# A nanobody against a fungal SET domain-containing protein

The binder covers a patch of helix and loop on a SET domain-containing protein from Agaricomycetes. The patch combines a helix bearing exposed tryptophans, an acidic loop, and a neighbouring loop of mixed charge. The binder is a 122-residue nanobody whose three binding loops, CDR1 to CDR3, all reach this surface.

Target sequence: MNNQPRQPAHWPQGLKYINSSCFHSSVIPSVRRHVQGSESSKTPGLSKKIQGPKVAIRAIANTAHPACGQFGLFAAQRIPPKTLIIEYIGEIHCDERPESDYDLSLYRFSDGLSIGIDATTVGNEARFVNDYRGIATKPNAAFSDEKDEGGTLRMIIRSGAQEIKKGEEILVSYGKSWWRARSET

Starting nanobody: QVQLVESGGGLVQAGGSLRLSCAASGRTSSIFAMGWFRQAPGKERDIVAAIFWSDGDTYYADSVKGRFTISRDNAKNTVYLQMNSLKPEDTAVYYCNAELRRGGRPSSKSSWGQGTQVTVSS

Residues are numbered sequentially along each chain, not by an antibody scheme. All structures and outcomes here are computed predictions, and none has been tested experimentally. Each round mutates the best design so far and is compared with it.

## The end of CDR3, and CDR1

Round 1 changes Ser108 to Asp in CDR3, and the design ranks worse. The serine hydrogen-bonds to the target's Asp101 and the backbone of its Glu99, whereas the variant has no reliable placement on the target. A negative charge beside these acidic residues is probably repelled. Ser108 stays.

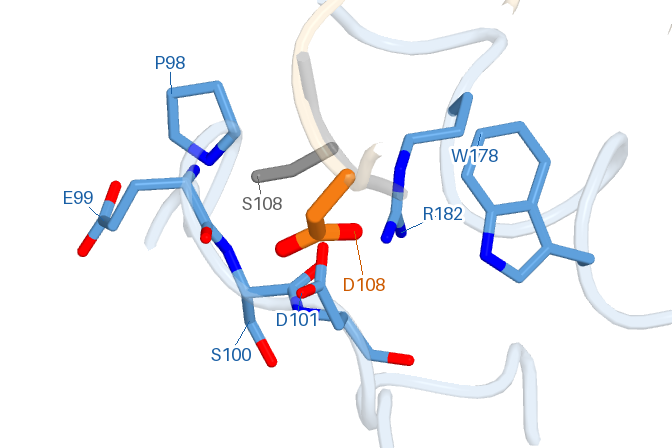
Ser108 to Asp, overlaid on the earlier pose near the target's Glu99 and Asp101, with the old side chain gray, the new one orange and target residues blue. Here and below, any dashes link polar atoms that lie close in one sampled model; a bond that most other predictions lack is treated as absent in the text.

Round 2 takes Phe32 to Asn in CDR1, and predicted affinity is lower. The ring rests against the target's Asp131, while the smaller, polar asparagine finds no lasting partner. The binder's Pro106 also loses the target's Trp178, and new contacts from its Phe37 and Thr58 apparently do not compensate. Phe32 stays.

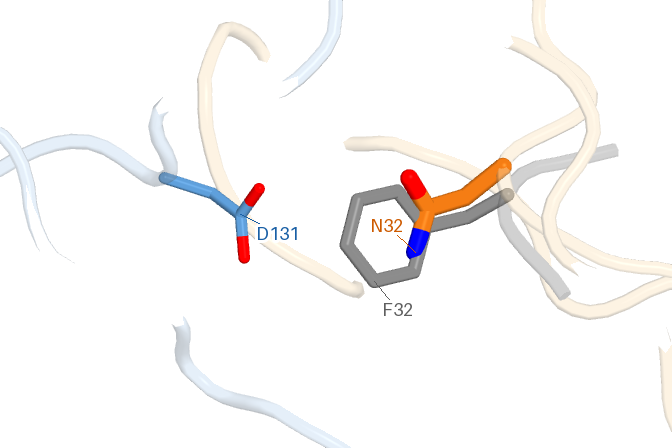
Phe32 to Asn, with the target's Asp131.

## The middle of CDR3

Round 3 pairs Arg102 to Met with Pro106 to Tyr, and ranks far worse. Before the change, Arg102 forms a salt bridge with the target's Asp101, and Pro106 lies against the target's Tyr174 and Trp178. Afterwards the binding position is uncertain. Losing the charge, losing proline's rigidity or adding a bulky ring could each matter. Neither mutation is kept.

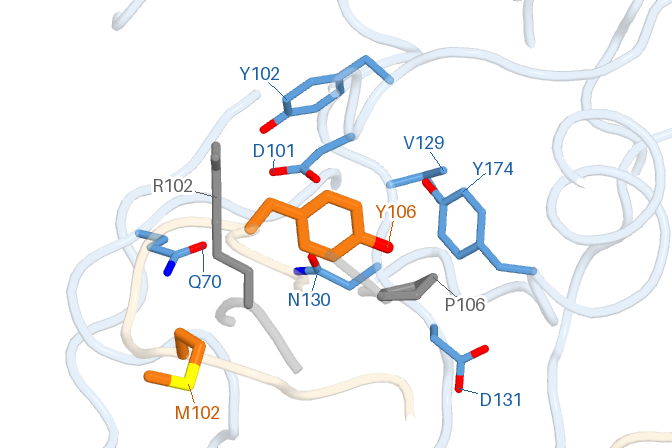
Arg102 to Met and Pro106 to Tyr, overlaid on the earlier pose near the target's Asp101 and Tyr174.

In round 4, Arg105 to Tyr is predicted to bind far more weakly. The arginine lies against the target's Tyr102 and Tyr174, hydrogen-bonding to Tyr174 and to the backbone of the target's Asp101 and Arg127. No dependable pose emerges with tyrosine, whose stiff ring probably cannot imitate a long, flexible side chain tipped with hydrogen-bond donors. Arg105 stays.

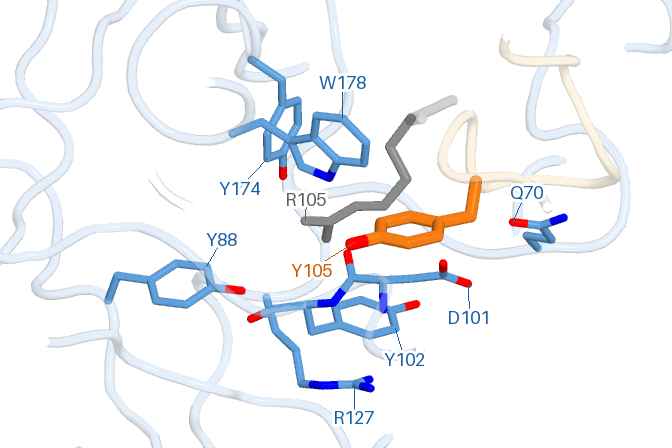
Arg105 to Tyr, overlaid on the earlier pose among the target's Asp101, Tyr102, Arg127 and Tyr174.

## CDR2 and nearby CDR3 positions

Round 5 combines Phe52 to Val in CDR2 with Ser107 to Gly in CDR3, which is expected to hurt. Phenylalanine spans the target's Arg133, Gly175 and Trp179, but valine reaches only Arg133. Glycine gives up the serine's hydrogen bond to the target's Asp101 and only grazes the surface. Either loss could explain the result, and both mutations are dropped.

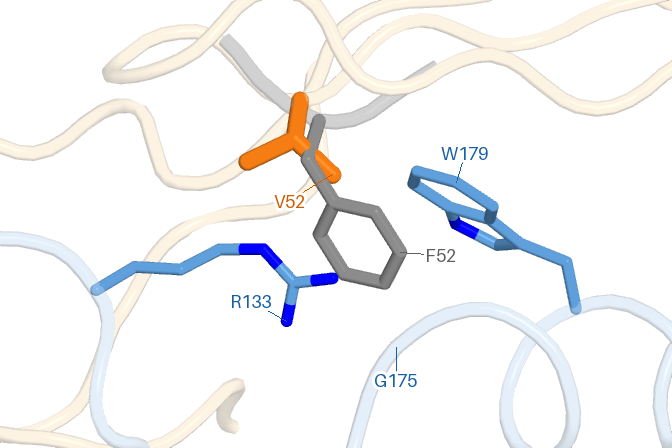
Phe52 to Val, with the target's Arg133, Gly175 and Trp179.

Round 6 brings Tyr59 to Trp in CDR2 and Gly103 to Leu in CDR3, and predicted affinity is much lower. Tyr59 leans on the target's Lys176 and Trp179, while Gly103 skims its Pro66, Ala67 and Gln70. The variant has no convincing placement. Both replacements add bulk, so crowding at either site is plausible, and the pair is discarded.

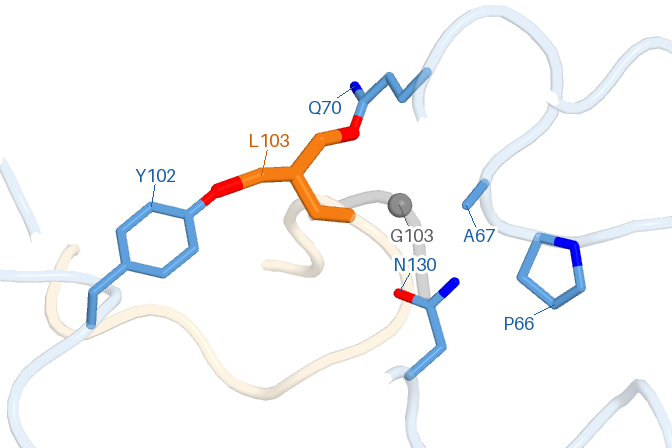
Gly103 to Leu, with the target's Pro66, Ala67 and Gln70.

Round 7 changes Tyr59 to Thr, and the design ranks better. Threonine keeps the contact with the target's Trp179 but lets go of Lys176. The pose shifts, bringing the binder's Ala50 and Phe52 against the target's Trp178, while the binder's Glu99 leaves Trp179. The smaller side chain may let CDR2 sit more snugly on the helix. This becomes the best design so far.

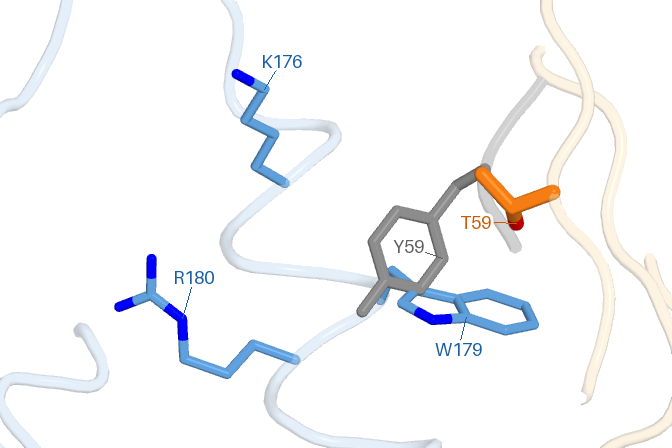
Tyr59 to Thr, with the target's Lys176, Trp179 and Arg180.

Round 8, Ser54 to Ala in CDR2, is predicted to stabilize the complex. Both side chains rest on the target's Arg133, so the hydroxyl appears dispensable. Elsewhere, the binder's Arg101 gains a hydrogen bond to the backbone of the target's Pro66, though the contacts do not show why. Ala54 is carried forward alongside Thr59.

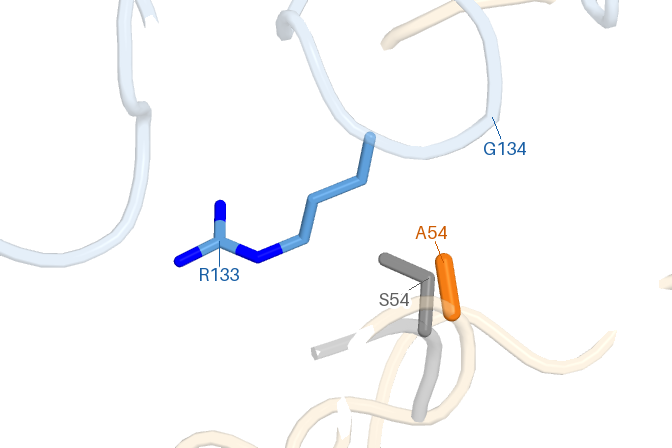
Ser54 to Ala, with the target's Arg133 and Gly134.

## CDR3 along the target's loops

Round 9 joins Arg105 to Ser with Ser108 to Asn, and ranks far worse. The original residues both hydrogen-bond to the target's acidic loop around Asp101, and without them the binder finds no clear position. Serine is probably too short to reach the arginine's partners, although Asn108 may share the blame. Both are dropped.

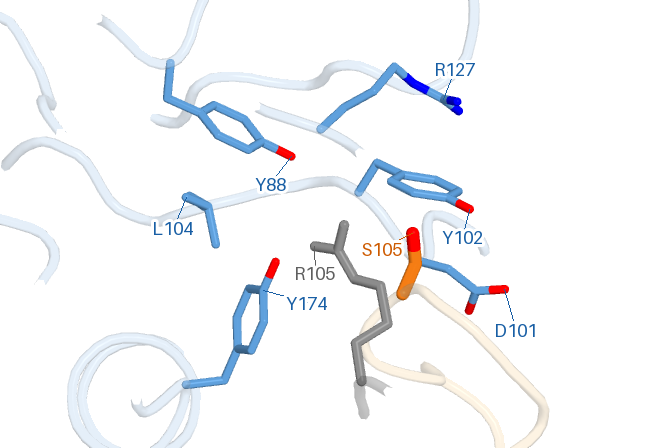
Arg105 to Ser, overlaid on the earlier pose near the target's Asp101, Tyr102, Arg127 and Tyr174.

With Arg105 to Gln alone in round 10, predicted affinity is lower. Glutamine still touches the target's Tyr174 and bonds to the backbone of its Arg127, adding a bond to the backbone of Val129. However, it loses the target's Asp101 and Tyr102, and the binder's Ile47 and Ala50 slip off the target's Trp178. A shorter, neutral donor seems to do only part of the job, so Arg105 remains.

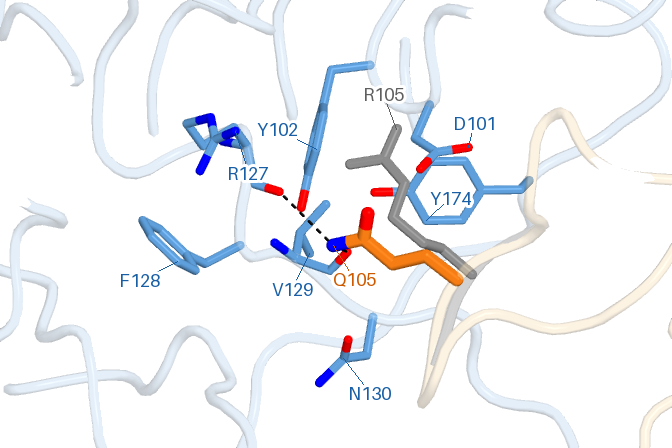
Arg105 to Gln, with the target's Asp101, Tyr102, Arg127, Val129 and Tyr174.

Round 11 returns Thr59 to Tyr in CDR2 and changes Gly103 to His, a pair predicted to bind far more weakly. Thr59 had touched the target's Trp179, and Gly103 had lain close to its Pro66, Ala67 and Gln70. Now no reliable pose appears. Since the starting design docks with Tyr59, histidine is the likelier disruption, though it is not tested alone. Neither is kept.

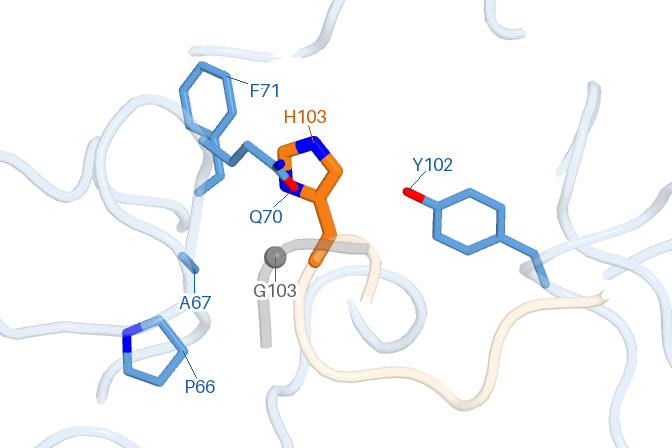
Gly103 to His, overlaid on the earlier pose near the target's Pro66, Ala67 and Gln70.

Round 12 tries Arg102 to Leu with Gly103 to Ser, and is expected to hurt greatly. Leucine cannot make the arginine's salt bridge to the target's Asp101, and serine adds a side chain where the loop brushes the target. The resulting placement is doubtful. Position 103 may need glycine's small size or backbone freedom, but the two effects cannot be separated. Both are discarded.

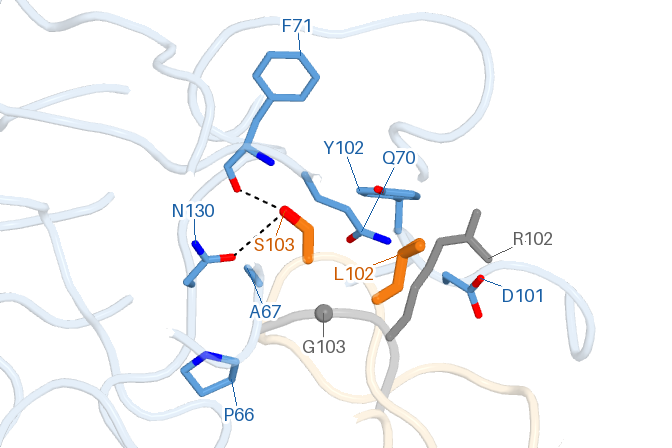
Arg102 to Leu and Gly103 to Ser, with the target's Pro66, Ala67, Gln70 and Asp101.

Round 13 combines Arg102 to Asn with Ser108 to Thr, and predicted affinity is higher. Asn102 trades the salt bridge for hydrogen bonds to the target's Gln70 and Asp101, so a positive charge is apparently optional here. Thr108 keeps the serine's bonding to the target's Asp101 and its contact with Glu99. It also presses against the target's Pro98, whose backbone replaces that of Glu99 as a hydrogen-bond partner. Either mutation could supply the gain, and both join the best design so far.

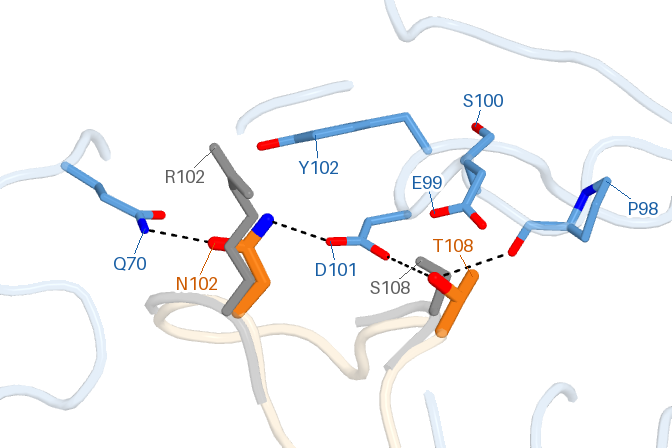
Arg102 to Asn and Ser108 to Thr, with the target's Gln70, Pro98, Glu99 and Asp101.

In round 14, Gly104 to Ile is predicted to destabilize the complex severely. The glycine's backbone hydrogen-bonds directly to that of the target's Asp131, whereas the isoleucine variant cannot be placed with confidence. Such a close approach probably leaves no room for a branched side chain. Gly104 stays.

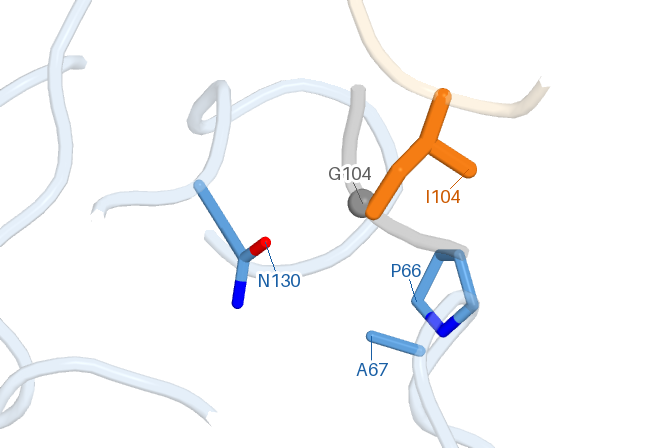
Gly104 to Ile, with the target's Pro66, Ala67 and Asn130.

## CDR2 and CDR3 against the helix

Round 15 makes Phe52 to Leu in CDR2 and Arg105 to Gly in CDR3, and ranks far worse. Phe52 had covered the target's Arg133, Gly175 and Trp178, while Arg105 had linked its Asp101, Arg127 and Tyr174. No clear pose survives. Removing the arginine side chain is a likely cause, given rounds 4 and 10, but leucine may contribute. Both are dropped.

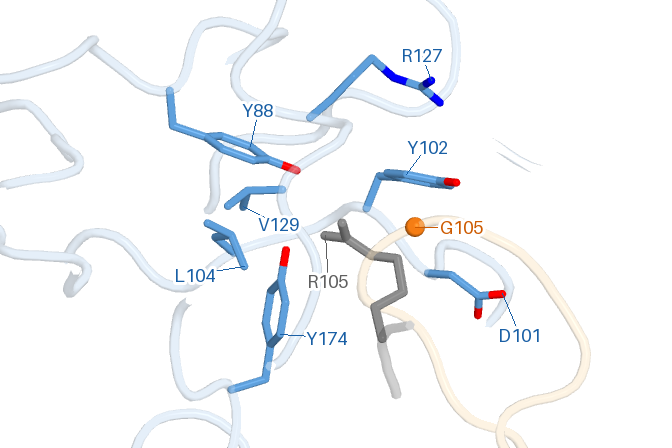
Arg105 to Gly, overlaid on the earlier pose near the target's Asp101, Tyr102, Arg127 and Tyr174.

Round 16 changes Thr59 to His in CDR2, and the ranking is essentially unchanged. Histidine rests on the target's Trp179 as threonine does, and the binder's Glu99 gains a hydrogen bond to the target's Trp178 without evident benefit. The site seems to tolerate a small ring. Thr59 is retained.

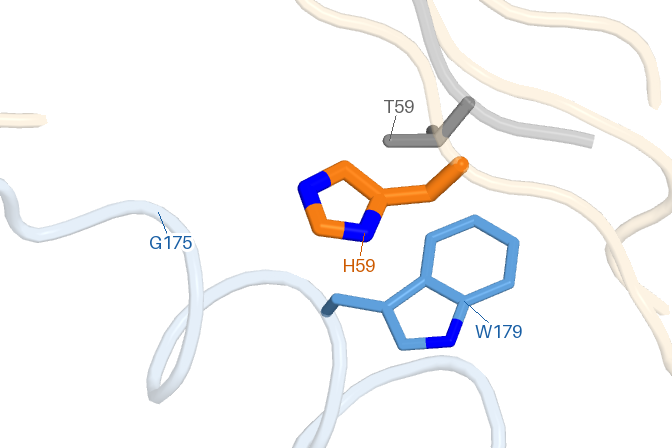
Thr59 to His, with the target's Gly175 and Trp179.

## The whole interface

The best design overall comes from round 13 and carries Ser54 to Ala, Tyr59 to Thr, Arg102 to Asn and Ser108 to Thr. It ranks far better than the starting nanobody, and its modelled interface is moderately confident.

Final nanobody: QVQLVESGGGLVQAGGSLRLSCAASGRTSSIFAMGWFRQAPGKERDIVAAIFWADGDTTYADSVKGRFTISRDNAKNTVYLQMNSLKPEDTAVYYCNAELRNGGRPSTKSSWGQGTQVTVSS

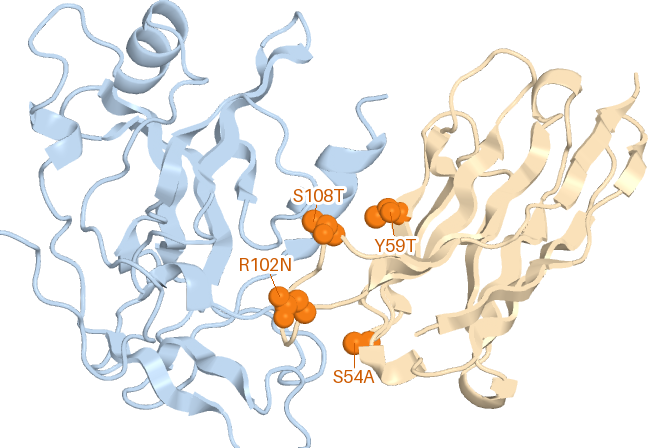
The final complex, with the target pale blue, the binder pale orange and side chains that differ from the start as orange spheres.

## What this target wants

On the target's helix, the predictions favor nonpolar cover for Trp178 and Trp179, supplied by the binder's Phe32, Ala33, Ile47, Ala50, Phe52 and Pro106. Binder position 59 does better with threonine than tyrosine, and histidine does about as well as threonine. Beside the target's Arg133, alanine is preferred to serine at binder position 54, and the binder's Asp55, never varied, provides a salt bridge.

In CDR3, the predictions favor Arg105 reaching between the target's tyrosines to its backbone, as every variant replacing it ranks lower. They also favor Gly104 and, on evidence from paired mutations only, Gly103. Facing the target's acidic loop, the preferred combination is neutral and polar, with Asn102 and Thr108.

The changes to avoid are a negative charge at binder position 108, bulk at 104, replacement of Arg105 and exchange of the Phe32 ring for a small polar group. Side chains at 103, nonpolar residues at 102 and smaller residues at 52 are also suspect, though each is tested only alongside another mutation.